The target is the large ribosomal RNA subunit accumulation protein YceD from Sedimenticola sp.

Target sequence: MSSRLPEFVDPWRMADLGKTFSGRVGIADMPRLAEVVLDCSQGEAELAFDRDGRKRVRLRGSVKATLTLACQCCLRPLQIPLESRLSLALVESLDEAERLPDHYDPLLLEEPRIRLLDIVEDELLLSLPQVPRHELDECVCDLPHETTQDPAGREEPAGRNSPFAVLAELKHK

Starting binder sequence: QSERERAREMLEELYELVAERKGYRPSKKKEKKLERILEEMEKRPSGSEPELRYNVAVILALFR

Modelled complex:
Amino acid sequence: MSSRLPEFVDPWRMADLGKTFSGRVGIADMPRLAEVVLDCSQGEAELAFDRDGRKRVRLRGSVKATLTLACQCCLRPLQIPLESRLSLALVESLDEAERLPDHYDPLLLEEPRIRLLDIVEDELLLSLPQVPRHELDECVCDLPHETTQDPAGREEPAGRNSPFAVLAELKHK
Amino acid sequence: QSERERAREMLEELYELVAERKGYRPSKKKEKKLERILEEMEKRPSGSEPELRYNVAVILALFR
Repeated sequence: MSSRLPEFVDPWRMADLGKTFSGRVGIADMPRLAEVVLDCSQGEAELAFDRDGRKRVRLRGSVKATLTLACQCCLRPLQIPLESRLSLALVESLDEAERLPDHYDPLLLEEPRIRLLDIVEDELLLSLPQVPRHELDECVCDLPHETTQDPAGREEPAGRNSPFAVLAELKHK
Repeated sequence: QSERERAREMLEELYELVAERKGYRPSKKKEKKLERILEEMEKRPSGSEPELRYNVAVILALFR
């Protein structure tokens, strides 16, 4: 049972045909997500193209996966099951995007094709939790406690690298 | 503190640069996600290095 999403599609043709795509996705398919999460398992996407009552090309579907993230308290792996639904309407201008009903997210089409894995990757990135943490009783927090501290035993991560260095590199690319 | 404020300024500058180079992108979800990340960073100005690193990574991934 291995199915894969096509990489590029013509969304107008897919909408005219009413095409639906289902496929498994993994971390190797999503290099942007790989920079944020430790792993992505059980990833599945269902994506359907059609037109709505005003002939808009729309892409609707769902993305689900179990993402492995570092707990912000203990830094050990934390698995988070996610399921997100998407509803995109293709638009050709900003004026058209402003007139969309609120339940659509506009997708401004700059080329006659779209890369489906980018859309799946965006949806997973958008679904990431604000503060990934284990439940209170599932981890040992290494933050300072009010009761006692063992100053000699504390080990800080070796990564003193400033987040500014990452941002500075991006601005120069 | 000063470091977190600088990171916030750089992230907002990055967002504006991306929007300028590719035109305004009408992705309200991405804008909302950025806003929520920045709000979370303001709530915890003494946040840990891992929390800052995570927030930066999410923003870079979303806008790349």

The structures here are computed rather than measured, so every effect on binding is a prediction.

## Step 1: L62I

The replacement L62I leaves predicted binding about the same, and the starting binder remains the working design. In the binder's third helix, Leu62 rests against target Leu125 and Leu126. Isoleucine reaches only Leu125, while binder Lys30 picks up Leu126. This hydrophobic patch seems to tolerate either isomer.

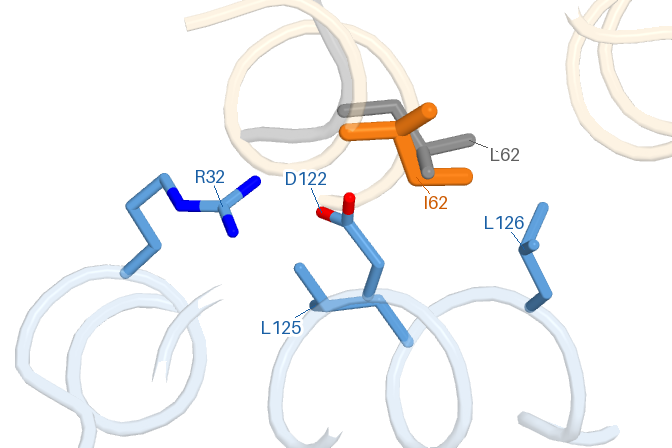
L62I near target Arg32, Asp122, Leu125 and Leu126, with the old side chain gray, the new one orange and target residues blue. The close-ups each come from a single predicted structure, whose polar contacts are dashed; a bond that most other predictions lack is treated as absent in the text.

## Step 2: R21Y and V58I

Together, R21Y and V58I make little difference to the modelled interaction and are not kept. Binder loop position 21 has no lasting target contact with either residue. In the third helix, Val58 only grazes target Val36 and Leu128, whereas the larger isoleucine packs against Leu128. The binder shifts and adds contacts with target Gln130, without a net benefit.

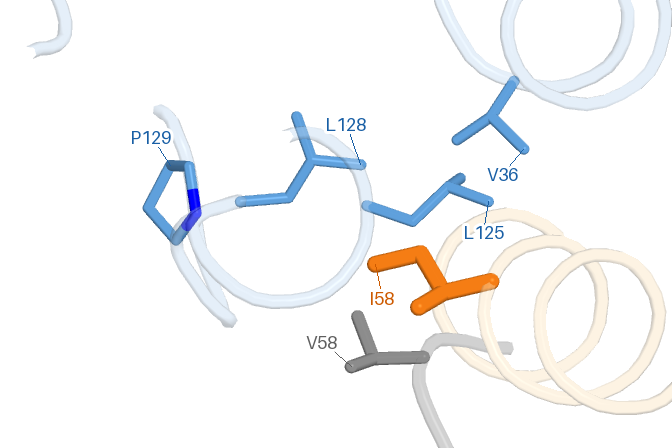
V58I beside target Val36, Leu125, Leu128 and Pro129.

## Step 3: R21G and P50H

The pair R21G and P50H is computed to be favorable and enters the working design. Gly21, like arginine, stays clear of the target. In the third helix, His50 lies against target Leu75, as proline did.

The contact changes come nearby. Binder Glu51 trades packing on target Gln72 for Val131, Tyr54 meets target Gln130, and Asn55 hydrogen-bonds to the Gln130 backbone. The helix may sit better, but similar Gln130 contacts brought no gain in step 2, and neither replacement can be credited alone.

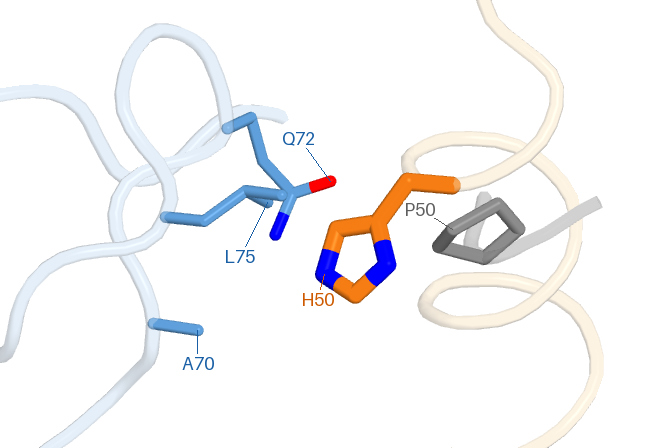
P50H with target Ala70, Gln72 and Leu75.

## Step 4: L62E

With L62E, the modelled interaction gets weaker, so leucine stays. Glu62 still touches target Leu125 and Leu126, and its backbone hydrogen-bonds to target Arg32. However, a charged group is probably costly against this nonpolar surface. The binder also moves, and its Ser27 and Lys28 lose their hydrogen bonds to target Asp105.

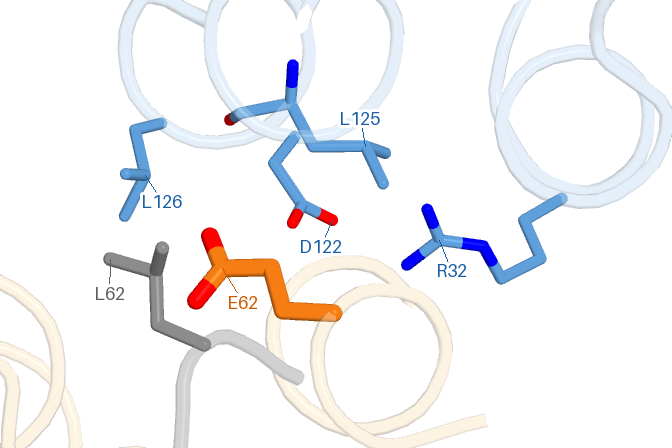
L62E among target Arg32, Asp122, Leu125 and Leu126.

## Step 5: L14E and K28E

Combining L14E and K28E gives a poorer predicted binder, and both are dropped. In the first helix, Glu14 forms a salt bridge with target Lys171, where leucine had no stable contact in the working design. In the second, Lys28 packed on target Pro106 and made a backbone hydrogen bond to Asp105, but Glu28 hardly reaches Asp105 in the shifted complex. Repulsion from this acidic stretch of the target may outweigh the new bridge, though the effects are not separated.

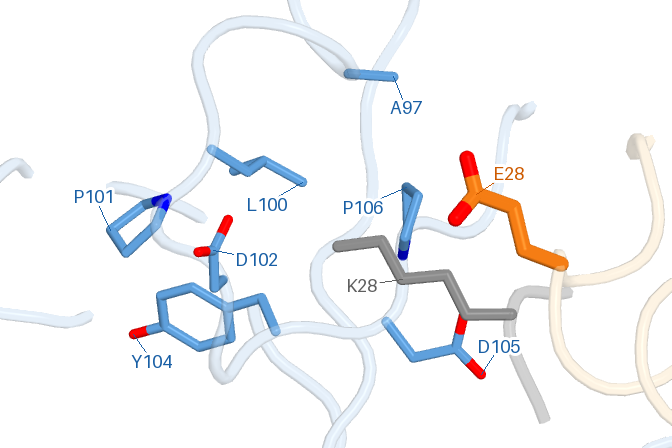
K28E near target Asp102, Asp105 and Pro106.

## Step 6: K29D and L62P

K29D with L62P is predicted to diminish binding sharply, and the working design stands. In the second helix, Lys29 formed a salt bridge with target Glu123 and contacted Asp105 and Leu126. Aspartate holds none of these. Pro62 gives up target Leu125 and Leu126, making only a backbone hydrogen bond to Arg32. Charge reversal and a helix-disrupting proline could each do harm, and the binder changes position.

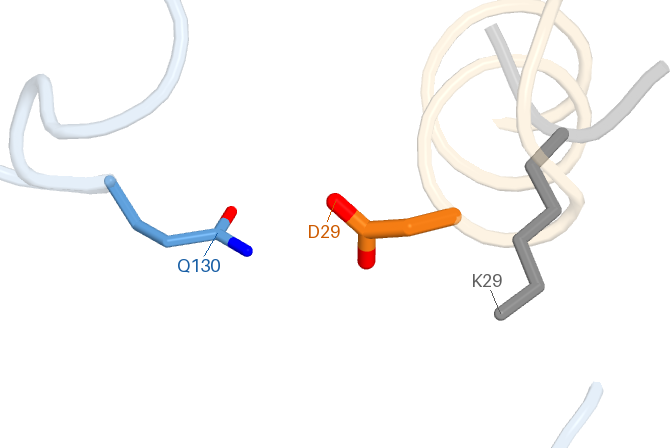
K29D with target Gln130, the old binder laid onto the new pose.

## Step 7: M10L and G23Q

Predicted binding holds level with M10L and G23Q, which are not adopted. In the first helix, Met10 touches target Pro163 and Leu167. Leucine instead meets Phe164, Leu167, Ala168 and Lys171. In the binder's loop, Gln23 brushes target Leu170 and Lys171, where glycine had no regular partner. Broader contact need not improve a design.

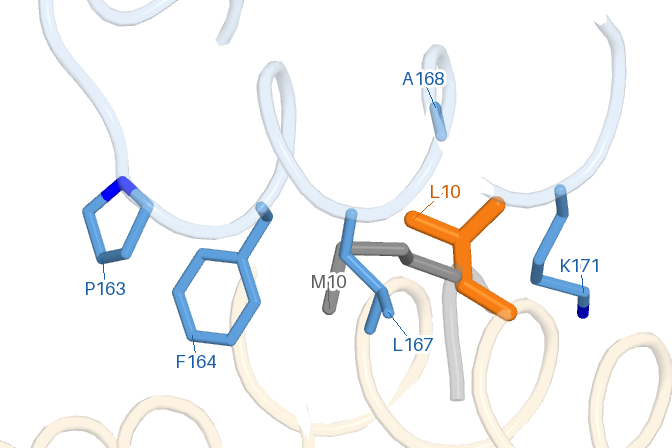
M10L against target Pro163, Phe164, Leu167, Ala168 and Lys171.

## Step 8: L62Y

L62Y is computed to be unfavorable and is set aside. Tyr62 keeps target Leu126, adds Asp122 and a backbone hydrogen bond to Arg32, but loses Leu125. As with glutamate, the binder moves and its Ser27 and Lys28 release target Asp105. Taken together, the variants suggest that this site suits a medium-sized aliphatic side chain.

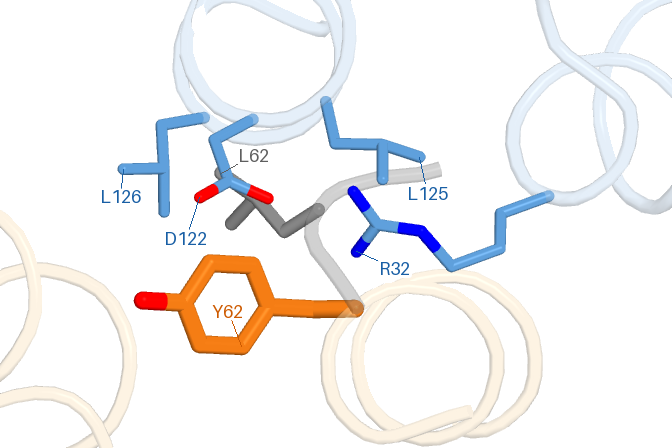
L62Y near target Arg32, Asp122, Leu125 and Leu126, the old binder laid onto the new pose.

## Step 9: R36N

The modelled interaction is essentially unchanged by R36N, so arginine remains. Both residues, in the binder's second helix, only skim target Gln130, which may explain the tolerance. The binder shifts and its Lys29 leaves target Asp105 at no evident cost.

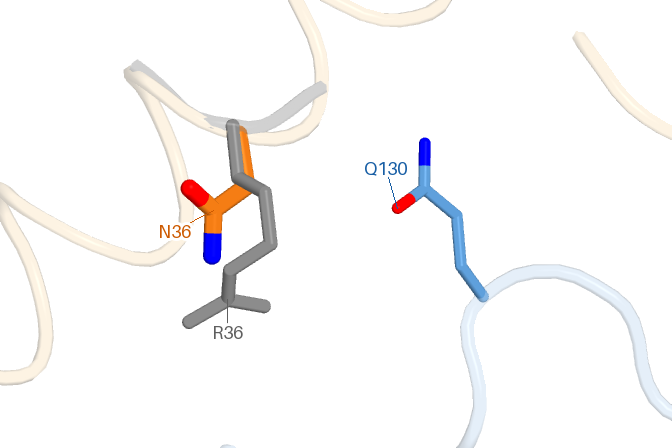
R36N beside target Gln130.

## Step 10: Y54D and V58A

The modelled interaction weakens with Y54D and V58A, and neither is retained. Binder Tyr54 packed against target Val36, Gln130 and Pro132 and hydrogen-bonded to the Pro129 backbone. Aspartate merely grazes Gln72. Ala58 has only faint contacts where valine packed on target Leu128. Shrinking both side chains probably leaves this largely nonpolar surface poorly filled, and the binder settles differently.

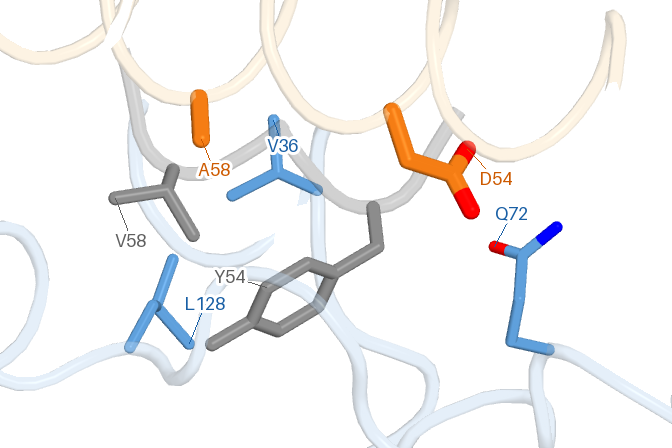
Y54D and V58A with target Val36, Gln72 and Leu128, the old binder laid onto the new pose.

## Step 11: S27R

S27R is computed to be roughly neutral and is not carried forward. Ser27, just before the second helix, hydrogen-bonds to target Asp105. Arginine forms salt bridges with Asp105 and Glu123 and lies along target Leu88 and Leu107. Meanwhile, binder Lys29 loses its bonds to those same acids, so one basic residue appears simply to take over from another.

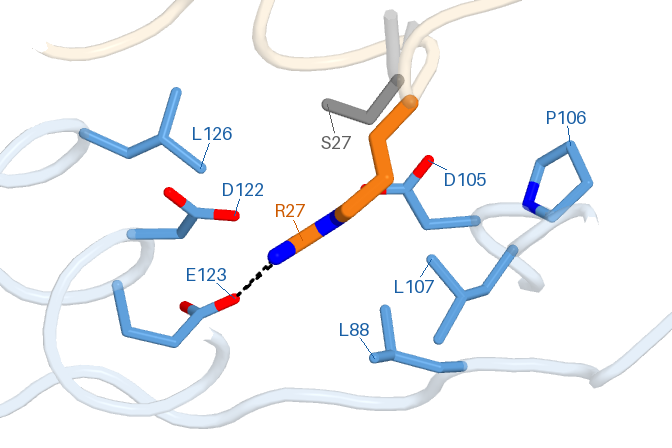
S27R near target Leu88, Asp105, Leu107 and Glu123.

## Step 12: E3Y

E3Y is predicted to boost binding and joins the working design. Near the start of the first helix, Glu3 had no persistent target contact at this stage. Tyrosine packs against target Phe164, and pairing the aromatic rings plausibly buries more nonpolar surface. Elsewhere, binder Arg25 gains target Leu108, while Lys29 loses its backbone hydrogen bond to target Asp105.

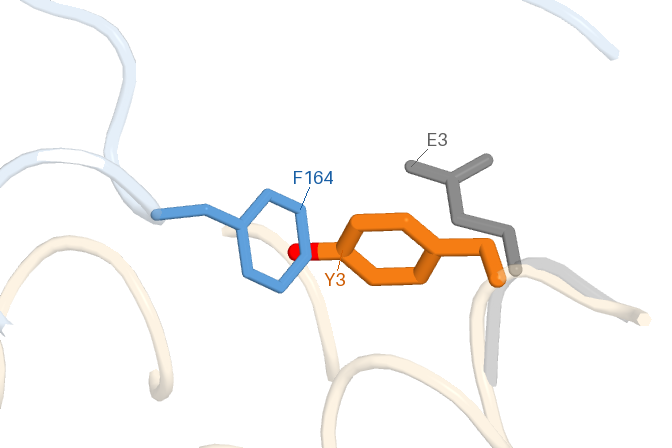
E3Y beside target Phe164.

## Step 13: Y3W and S27D

Y3W together with S27D yields a poorer predicted binder, so both are discarded. Trp3 fails to hold target Phe164, and in the shifted complex binder Met10 also loses Phe164 and Leu167. Asp27 gives up serine's hydrogen bond to target Asp105 and sits near the like-charged Asp122. Either the larger ring or the added acid could be responsible.

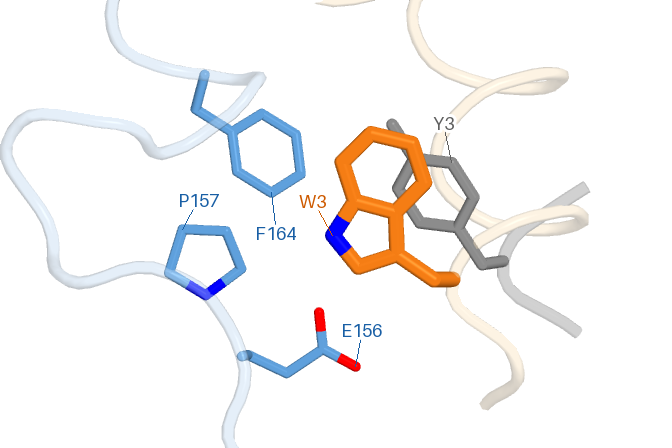
Y3W with target Glu156, Pro157 and Phe164.

## Step 14: K29R

K29R is computed to be unfavorable, and lysine stays. Arg29 preserves the contacts with target Glu123 and Leu126 and adds a salt bridge to Asp105, so its own contacts do not explain the result. The cost may lie in the binder's repositioning: its Ser27 loses target Asp105, Arg25 loses Leu108 and Glu13 loses Leu167.

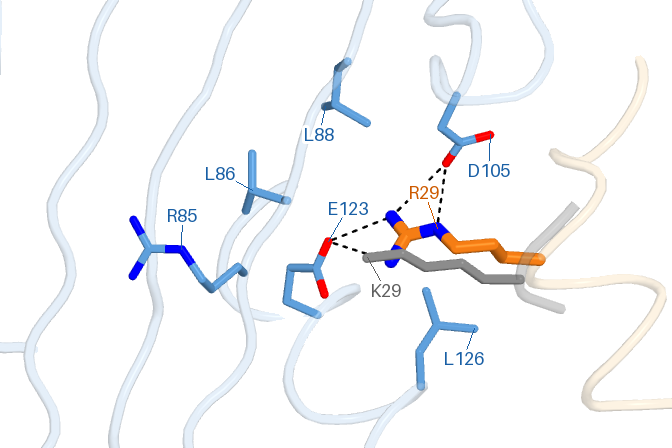
K29R near target Asp105, Glu123 and Leu126.

## Step 15: E51Q

After E51Q, the modelled interaction gets weaker, and the working design keeps glutamate. In the third helix, Gln51 retains the backbone hydrogen bond to target Gln72 and the packing on Val131, and adds a hydrogen bond to the Gln130 backbone. Yet the binder shifts, separating its Tyr3, Arg25 and Lys28 from target Phe164, Leu108 and Pro106, respectively. These distant losses may outweigh the local gain.

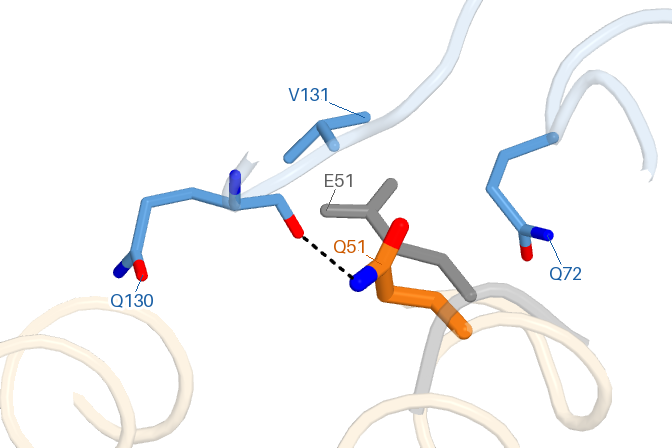
E51Q with target Gln72, Gln130 and Val131, the old binder laid onto the new pose.

## Step 16: K29R and L60D

Pairing K29R with L60D is predicted to diminish binding, and the pair is not kept. Arg29 again bridges target Asp105 and Glu123. In the third helix, Leu60 packed on target Pro163 and Val166, whereas aspartate abandons them and lies near the negatively charged target Glu35. The binder moves, and its Tyr3 and Met10 lose target Phe164. Since K29R was unfavorable alone, the share due to L60D is uncertain.

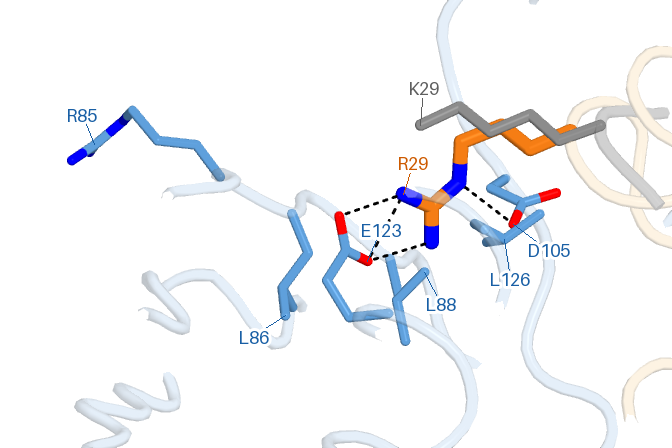
K29R near target Asp105, Glu123 and Leu126, the old binder laid onto the new pose.

## The final design

The best design comes from step 12 and carries E3Y, R21G and P50H. It is a better predicted binder than the start, with a confidently modelled interface.

Final binder sequence: QSYRERAREMLEELYELVAEGKGYRPSKKKEKKLERILEEMEKRPSGSEHELRYNVAVILALFR

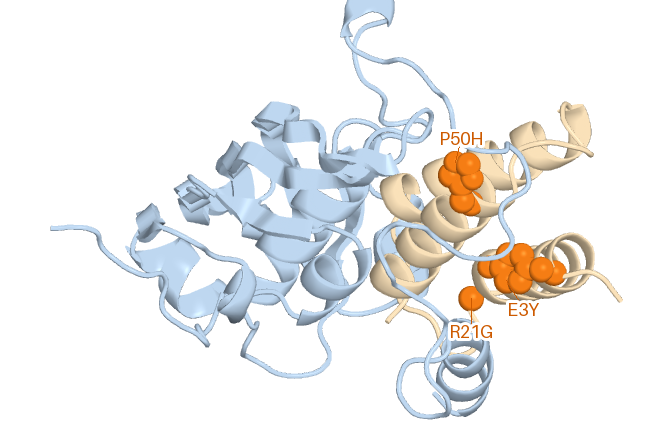
The final complex, with the target pale blue, the binder pale orange and side chains that differ from the start as orange spheres.

## What the target wants

The predictions favor nonpolar packing along two helices. In the first, binder Tyr3 and Met10 cover target Phe164 and Leu167, while Glu13 pairs with target Lys171. In the third, they favor Tyr54 against target Val36 and Pro132, valine or isoleucine at 58 against Leu128, Leu60 against Pro163 and Val166, and leucine or isoleucine at 62 against Leu125. His50, introduced alongside Gly21, and Glu51 engage the target around Gln72.

The target's acidic residues appear to suit polar and basic partners. Binder Ser27 hydrogen-bonds to target Asp105, and Lys28, Lys29 and Lys30 pair with target Asp102, Glu123 and Asp122, respectively.

The single replacements predicted to be unfavorable are glutamate or tyrosine at binder position 62, arginine at 29 and glutamine at 51. Acids at 27, 28, 29, 54 and 60, tryptophan at 3, alanine at 58 and proline at 62 also look best avoided, though each was tried only in a pair. Overall, the predictions favor new contacts that preserve the rest of the interface.